Antibody Fv replacements against Nocardioidaceae SsgA

An arginine near the end of the last helix stood out at this site on SsgA, a sporulation and cell division protein from Nocardioidaceae. Its long, charged side chain projected from a stretch made mostly of alanine, beside a strand carrying a tryptophan. The binder was an antibody Fv with one heavy and one light chain. All structures and outcomes here came from computation, and no affinity was measured.

Target sequence: MRATCEGEEVTPTRFDFAFTRPYRLVALPLGITPRTTSVRLVDERLEVRFGPWSLRTPLANVTGWEETGDFAFLKTVGPPHLSFSDRGITFATNGDRALCLQLATPVPGIEPTGRLRHPGVTLTVADPTALAAALAAARAG

Starting Fv: VH: EVQLVESGGGLVQPGGSLRLSCAASGFTINIYIIHWVRQAPGKGLEWVARIYFAGNIKRYADSVKGRFTISADTSKNTAYLQMNSLRAEDTAVYYCSREYEGRFFTLHVWGQGTLVTVSS VL: DIQMTQSPSSLSASVGDRVTITCRASQDIISQLAWYQQKPGKAPKLLIYSASNLQSGVPSRFSGSRSGTDFTLTISSLQPEDFATYYCQQNYGKVLTFGQGTKVEIK

Co-folded model of the target and the binder:
Amino acid sequence: MRATCEGEEVTPTRFDFAFTRPYRLVALPLGITPRTTSVRLVDERLEVRFGPWSLRTPLANVTGWEETGDFAFLKTVGPPHLSFSDRGITFATNGDRALCLQLATPVPGIEPTGRLRHPGVTLTVADPTALAAALAAARAG
Amino acid sequence: EVQLVESGGGLVQPGGSLRLSCAASGFTINIYIIHWVRQAPGKGLEWVARIYFAGNIKRYADSVKGRFTISADTSKNTAYLQMNSLRAEDTAVYYCSREYEGRFFTLHVWGQGTLVTVSS
Amino acid sequence: DIQMTQSPSSLSASVGDRVTITCRASQDIISQLAWYQQKPGKAPKLLIYSASNLQSGVPSRFSGSRSGTDFTLTISSLQPEDFATYYCQQNYGKVLTFGQGTKVEIK
Repeated sequence: MRATCEGEEVTPTRFDFAFTRPYRLVALPLGITPRTTSVRLVDERLEVRFGPWSLRTPLANVTGWEETGDFAFLKTVGPPHLSFSDRGITFATNGDRALCLQLATPVPGIEPTGRLRHPGVTLTVADPTALAAALAAARAG
Repeated sequence: EVQLVESGGGLVQPGGSLRLSCAASGFTINIYIIHWVRQAPGKGLEWVARIYFAGNIKRYADSVKGRFTISADTSKNTAYLQMNSLRAEDTAVYYCSREYEGRFFTLHVWGQGTLVTVSS
Repeated sequence: DIQMTQSPSSLSASVGDRVTITCRASQDIISQLAWYQQKPGKAPKLLIYSASNLQSGVPSRFSGSRSGTDFTLTISSLQPEDFATYYCQQNYGKVLTFGQGTKVEIK
């Protein structure tokens, strides 16, 4: 009986991207769809899938977060976008809202094989506040 | 302005009990991780406990497990540290602290501290 | 638990001196380290987070660095208000641990 309630501290483990129509249309030929994108908190790790791209890091490496938004369509649409100023990576499916994660140690997110590493990750998930709360719960537990 | 104010410290006999309060203003405690950190006279800092009310999460240092209980009352915007079976080595100034939003375990906001003395 | 070994335990310095304080972690903590300043009778004040990032409102004479498991707080030109005790704190593990502190005294 007791094993059925071990999920009592259920934190959402999967966070879907929110697609607006213009972003969806450009993303589709790149293999970026609601089915091929996700953000997951699994086994003390953050895992991002974005079509053929991915980024994985231990949750301990996530040092902070900030809600952000209001992105220019042409600067964020389609494949992951690199910031020239800080080498952060943006996985955008809309221009409205995102959660920006700060990483203690930069991690790879764009192929090839890990040469380019990103100290920040921006994710246009449907509920950035819920992702932030889940990160807080995972770190506090 | 964001503030934390501790209260409830005092002199207590070994084996006794005491409840500390950490009253918050300028923010709501339910979505922040609140920590207790103590400092014995003339000594360094020791983390004691934390609570994340929104996540229903409480954690304790090994030195206080089973004796101390952290809790919060969101209607009073106050966190508590219930200290039972007190020992002489629990004598310290007790601080509560809030981490900076979006920076895990970085203790940015601190109260002024409240002194607990465990002595016969 | 992750142990933080801080050195020196105390030092004497004059206004204008360059001061260096070190912490060594007992295991890899990546850049998950903060530095605090504490004056007598006061609560600690956050100076540096993530090993090298200066907290808002902290003077630029303070800086932090990391080499492996060794972390350094540097005060480039000591001022009268900098005489205090300094603590490092790792925030990689679930149990937060502090260095034993470094008291910076006026020579």

Residues are numbered sequentially along each chain, without an antibody numbering scheme. Binder residues are marked heavy-chain or light-chain, and unmarked residues belong to the target.

In the starting model, heavy-chain I33, R50, Y52, V-domain neighbours I57 and R59, and F105 gathered around the end of the target, from A136 to G141. Heavy-chain F104 lay between that helix and the strand holding W65, and the backbones of heavy-chain G102 and F104 were hydrogen-bonded to the strand. The light chain reached R139 and the loops around N61 and A104. Each mutant was made from the baseline, meaning the best design up to that point, and compared with it.

With heavy-chain R50T+F105Y, the binder was predicted to bind the target far less avidly. Heavy-chain R50 in CDR-H2 had rested against A140 and hydrogen-bonded to its backbone, while heavy-chain F105 in CDR-H3 had touched R139 and A140. The mutant could not be placed reliably, so its contacts were unknown. Threonine is probably too short to reach the same backbone, and tyrosine adds a hydroxyl that needs room and a partner, but either replacement could have caused the loss.

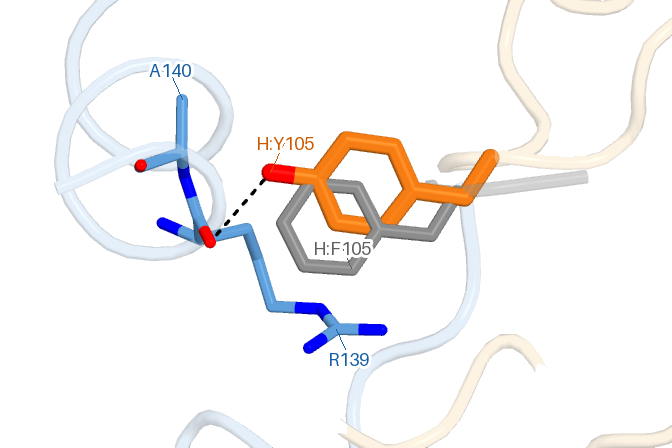
Heavy-chain F105Y beside target R139 and A140, with the old side chain gray, the new one orange and target residues blue, as in all the close-ups. Dashes in these pictures mark polar contacts in a single prediction; the text follows the consensus of the predictions, so the two can differ.

Under heavy-chain R103Y + light-chain I30R, the predicted affinity moved downward. Heavy-chain position 103 in CDR-H3 only grazed T63 and G64, whether arginine or tyrosine. Light-chain I30 in CDR-L1 had sat against N61 and A104, whereas arginine merely brushed N61 and T105. Trading a compact hydrophobic group for a flexible charged one may have loosened this edge, although the two replacements were not separated. A new contact between heavy-chain F104 and T63 did not compensate.

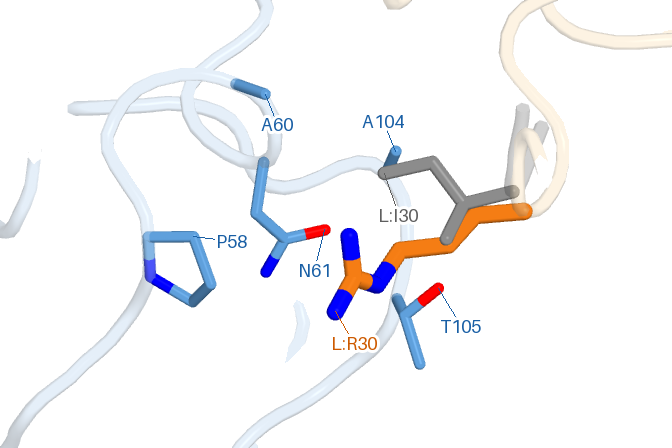
Light-chain I30R with target P58, A60, N61, A104 and T105.

As a result of heavy-chain R59K, computed affinity held about level. The arginine in CDR-H2 had touched G141 and hydrogen-bonded to its backbone. Lysine kept the touch and lost the bond, while light-chain K94 gained a bond to the same backbone, which may have offset the loss. The starting design remained the baseline.

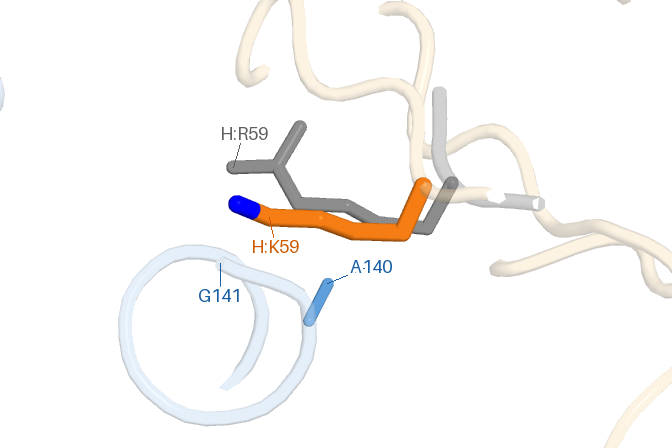
Heavy-chain R59K with target A140 and G141.

Heavy-chain G102I+F105W was expected to weaken the complex. Heavy-chain G102 had formed a backbone-to-backbone hydrogen bond with W65, and isoleucine lay against W65 without that bond. The tryptophan at heavy-chain 105 spread over W65, A136 and R139 but left A140. Between these two positions, heavy-chain F104 lost its contacts with V62, W65 and L135. The added bulk appeared to push the phenylalanine out of its seat, though neither replacement could be singled out.

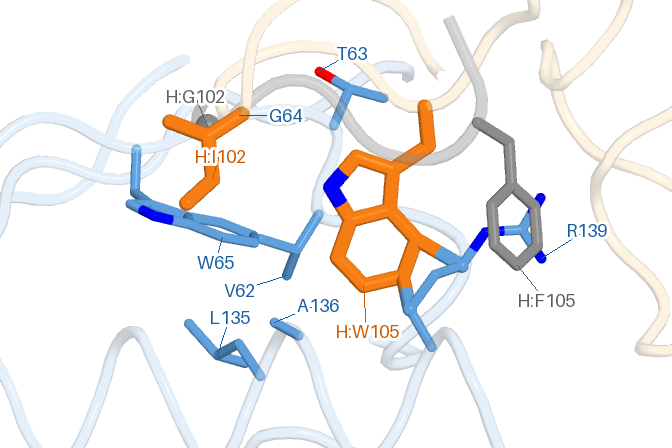
Heavy-chain G102I+F105W with target V62, T63, G64, W65, L135, A136 and R139.

The binder with heavy-chain R103A was predicted to bind less avidly than the baseline. The arginine had made only glancing contact with T63 and G64, and the alanine actually gained a backbone hydrogen bond with T63. Light-chain S31 also gained a bond to T105, and light-chain Q32 settled against A60, while light-chain I30 lost A104. These contacts did not readily explain the decline.

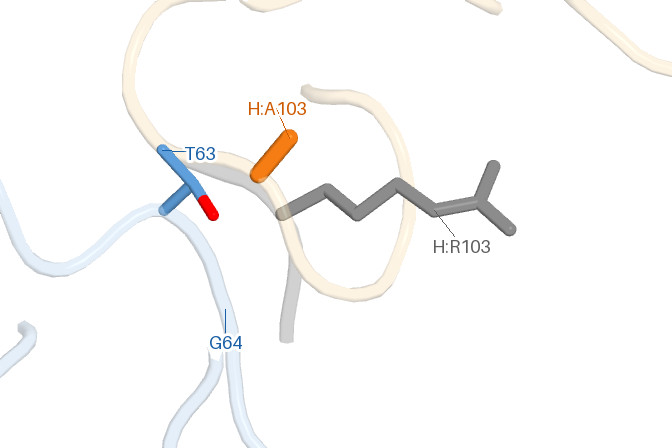
Heavy-chain R103A with target T63 and G64.

With heavy-chain I57V, the modelled binder bound more avidly, and this mutant became the baseline. Isoleucine in CDR-H2 had touched A137, A140 and G141, and valine, one carbon smaller, kept the latter two. Heavy-chain Y52 lost A140, heavy-chain F104 gained T63, and light-chain K94 no longer sat close to the like charge of R139. The smaller side chain may have let the Fv settle more comfortably on the helix end, easing that repulsion.

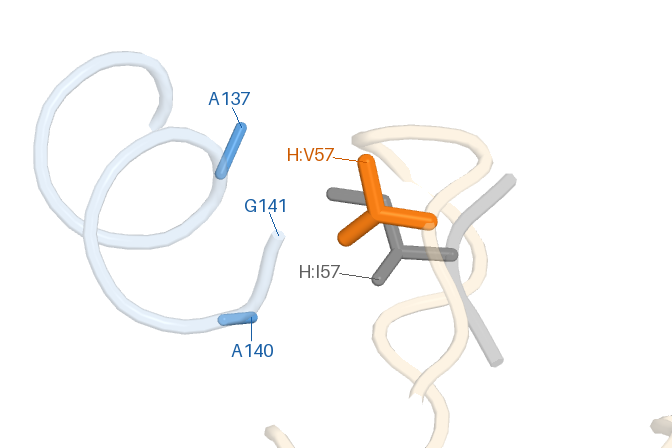
Heavy-chain I57V with target A137, A140 and G141.

Under heavy-chain F53P, the predicted affinity hardly moved. Neither residue at this CDR-H2 position made lasting contact with the target. Light-chain Q32 gained T63, while heavy-chain V57 lost G141 and heavy-chain F105 lost A140. The loop seemed to tolerate proline's backbone constraint, but the replacement was not carried forward.

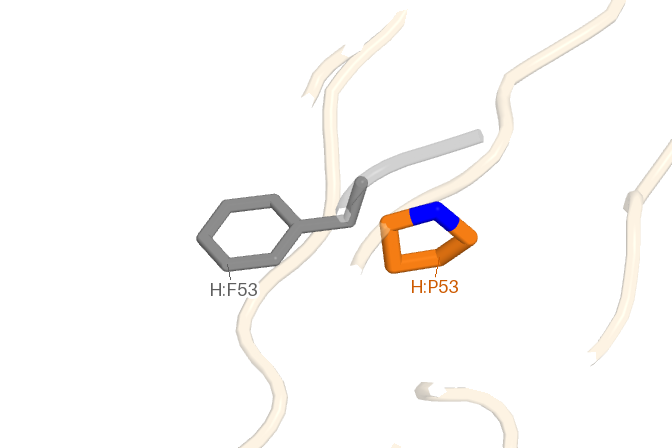
Heavy-chain F53P, with no target residue near enough to be drawn.

As a result of heavy-chain R50V+R103K, computed affinity decreased. Valine at heavy-chain 50 scarcely reached A140 and could not supply the arginine's hydrogen bond, although heavy-chain R59 picked up a bond to that backbone. The lysine at heavy-chain 103 gained a hydrogen bond to Q102. Heavy-chain I33 shifted from A140 to A136, and light-chain K94 lost its bond to the R139 backbone. A poorer grip on the helix end was a plausible cause and would fit the earlier mutant containing heavy-chain R50T, but position 50 was never changed alone.

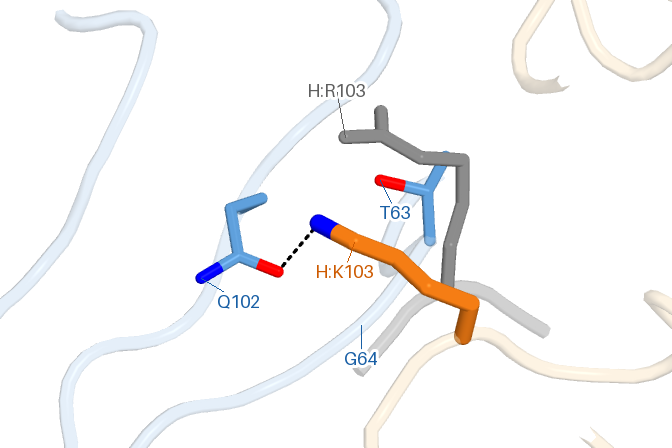
Heavy-chain R103K with target T63, G64 and Q102.

Heavy-chain N56D + light-chain Q32S was expected to leave the complex about as strong as before. Heavy-chain position 56 in CDR-H2 stayed clear of the target in both forms. Light-chain Q32 in CDR-L1 had hydrogen-bonded to the A60 backbone and touched A104, whereas the shorter serine only skimmed T63 and A104. Light-chain I30 gained T105. The bond to A60 therefore appeared dispensable, and the baseline was kept.

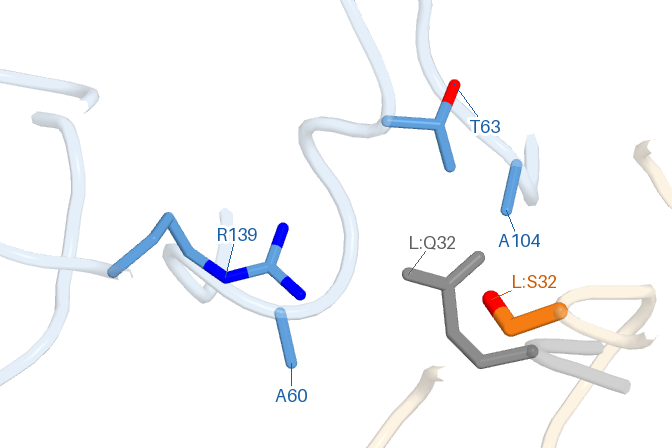
Light-chain Q32S with target A60, T63, A104 and R139.

The binder with light-chain I30Y+Y92L was predicted to bind more avidly than the baseline, and replaced it. At light-chain 30, tyrosine lay against A104 and T105, where isoleucine had met N61 and A104. In CDR-L3, light-chain Y92 had rested on A60, and the leucine gave up that contact while its backbone hydrogen-bonded to R139. Heavy-chain F104 gained G64, and light-chain Q32 moved onto T63, losing its bond to A60. The salt bridge from light-chain K94 to E44 also disappeared, as did the contact of heavy-chain F105 with A140. The light chain seemed to have shifted away from A60 into a better fit, with a broad ring covering the A104 loop. The gain could be credited only to the pair.

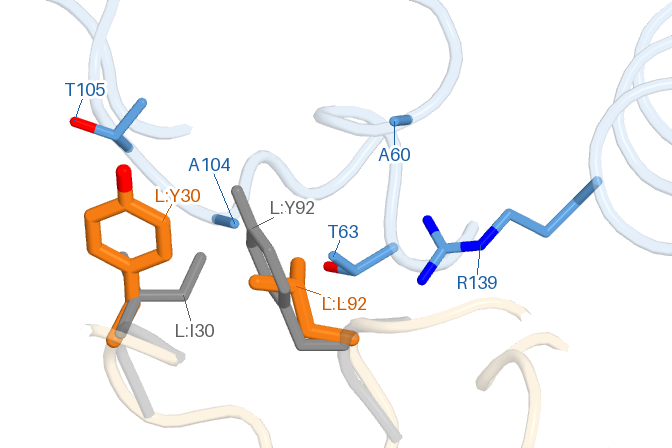
Light-chain I30Y+Y92L with target A60, T63, A104, T105 and R139, the old binder laid onto the new pose.

With heavy-chain Y52K+R59H, the binder was expected to bind far less avidly. Heavy-chain Y52 in CDR-H2 had covered A133, A136 and A137, and lysine reached only the last two. Histidine at heavy-chain 59 retained the hydrogen bond to the G141 backbone. Across the interface, light-chain N91 and L92 lost their backbone bonds to R139, and light-chain K94 lost its bond to A138. A charged, flexible chain is probably a poor substitute for an aromatic ring on a face of alanine methyl groups, but the histidine may also have contributed.

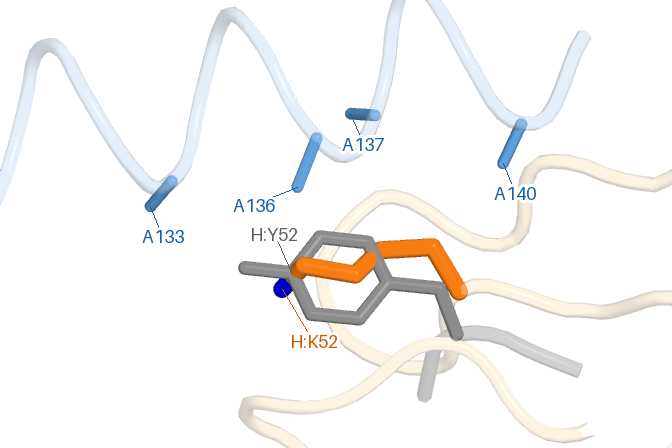
Heavy-chain Y52K with target A133, A136, A137 and A140.

Under heavy-chain I33K+F104L, the predicted affinity moved sharply downward. Heavy-chain I33 in CDR-H1 had touched A140. Heavy-chain F104 had contacted the V62 to W65 segment on one side and L135, A136 and R139 on the other. No dependable model of the mutant complex emerged. Leucine might have underfilled the space between strand and helix, and lysine might have buried a charge against A140, but their effects could not be told apart.

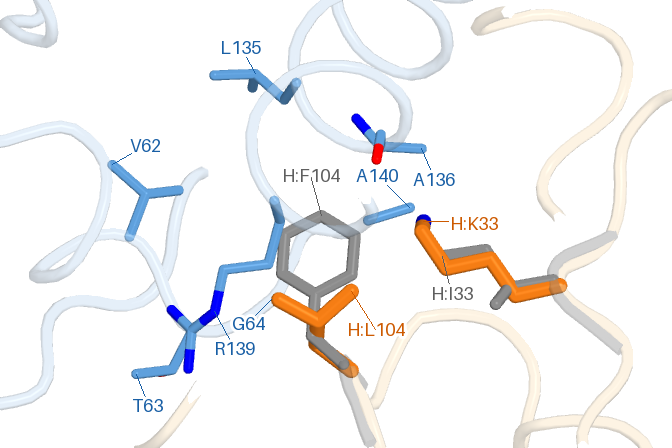
Heavy-chain I33K+F104L with target V62, T63, G64, L135, A136, R139 and A140, the mutant laid onto the earlier design's pose.

As a result of heavy-chain K58T, computed affinity stayed about the same. Although this CDR-H2 position lay between two contacting residues, neither lysine nor threonine engaged the target consistently. Its charge seemed to matter little, and the baseline was unchanged.

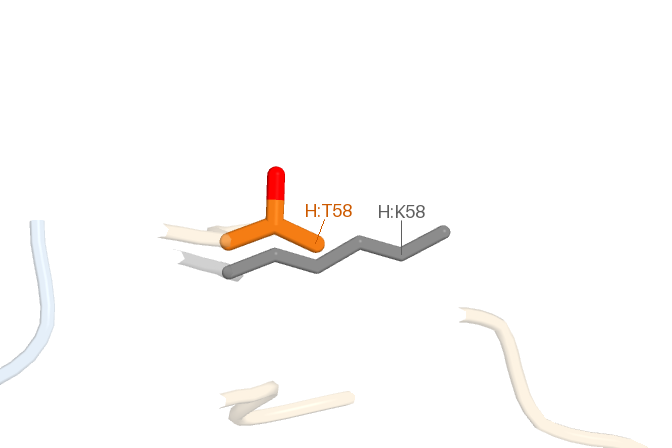
Heavy-chain K58T, with no target residue near enough to be drawn.

Light-chain N53T+N91T was expected to leave the strength of the complex essentially unchanged. Light-chain position 53 in CDR-L2 had no persistent contact before or after. Light-chain N91 in CDR-L3 had hydrogen-bonded to R139 through its backbone, while threonine was only just in touch with it. The neighbouring bond from light-chain L92 remained and may have been enough. The pair was not adopted.

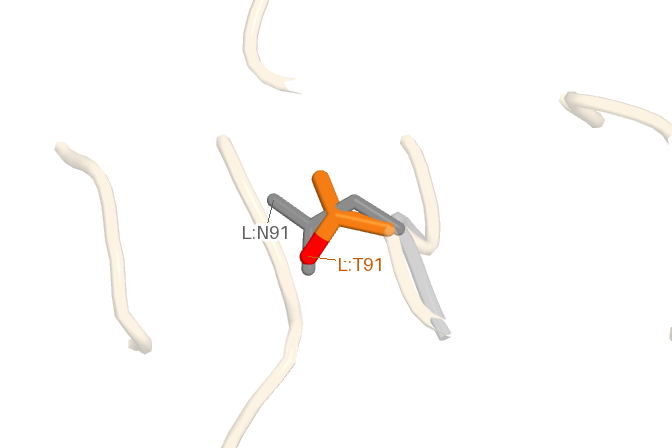
Light-chain N91T, with no target residue near enough to be drawn.

The binder with heavy-chain R103E was predicted to bind less avidly than the baseline. Arginine had lightly brushed T63, G64 and Q102, and glutamate brushed only T63 and G64, so the contacts again explained little. Every mutant that replaced this arginine fared worse, including both that changed nothing else. It may have helped through longer-range electrostatics or by shaping CDR-H3. The lysine mutant could not settle whether positive charge sufficed, because it also carried heavy-chain R50V.

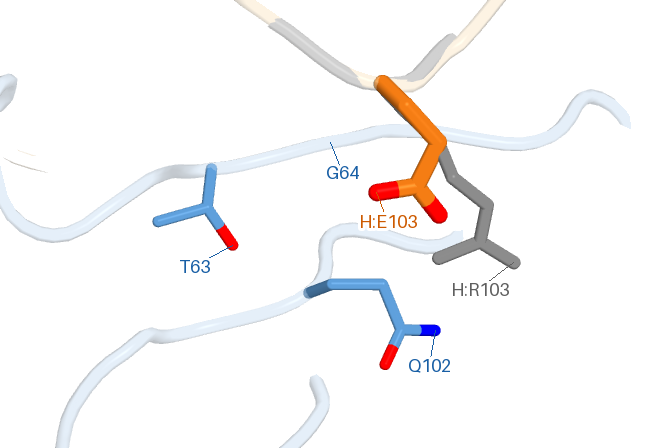
Heavy-chain R103E with target T63, G64 and Q102.

The best design overall carried heavy-chain I57V and light-chain I30Y+Y92L. It was predicted to bind far better than the starting Fv, and its interface was modelled with confidence.

Final Fv: VH: EVQLVESGGGLVQPGGSLRLSCAASGFTINIYIIHWVRQAPGKGLEWVARIYFAGNVKRYADSVKGRFTISADTSKNTAYLQMNSLRAEDTAVYYCSREYEGRFFTLHVWGQGTLVTVSS VL: DIQMTQSPSSLSASVGDRVTITCRASQDIYSQLAWYQQKPGKAPKLLIYSASNLQSGVPSRFSGSRSGTDFTLTISSLQPEDFATYYCQQNLGKVLTFGQGTKVEIK

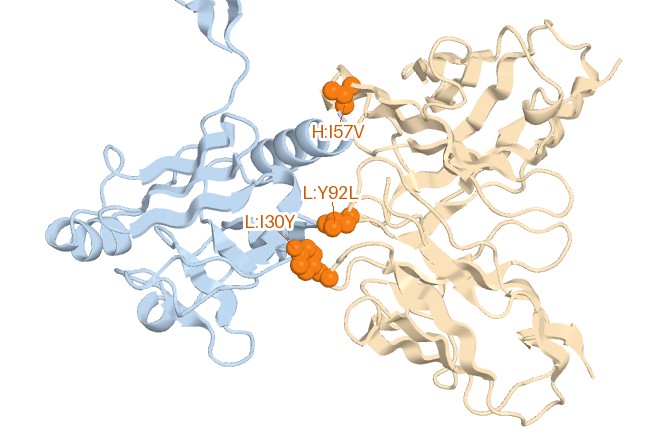
The whole final complex, with the target pale blue, the binder pale orange and the side chains that differ from the start shown as orange spheres.

Taken together, the predictions favored an aromatic ring at heavy-chain 104, seated between the W65 strand and the last helix, with backbone hydrogen bonds from heavy-chain 102 and 104 to the strand. They favored keeping heavy-chain G102, R103 and F105 around it. On the alanine-rich helix they favored tyrosine at heavy-chain 52, isoleucine at 33, the smaller valine at 57, and arginine at 50 to reach the A140 backbone. Of these preferences, only heavy-chain V57 and R103 were tested singly. In the light chain they favored Y30 and L92 together, with the ring over A104 and T105, the CDR-L3 backbone bonded to R139, and K94 bonded to the backbone at the helix end.

Heavy-chain 53, 56 and 58 and light-chain 32, 53 and 91 tolerated the replacements tried, as did heavy-chain 59 with lysine. The predictions argued against mutants that crowded or shrank heavy-chain F104, shortened heavy-chain R50, removed heavy-chain R103, or put charged side chains in place of the hydrophobic ones facing the target's alanines.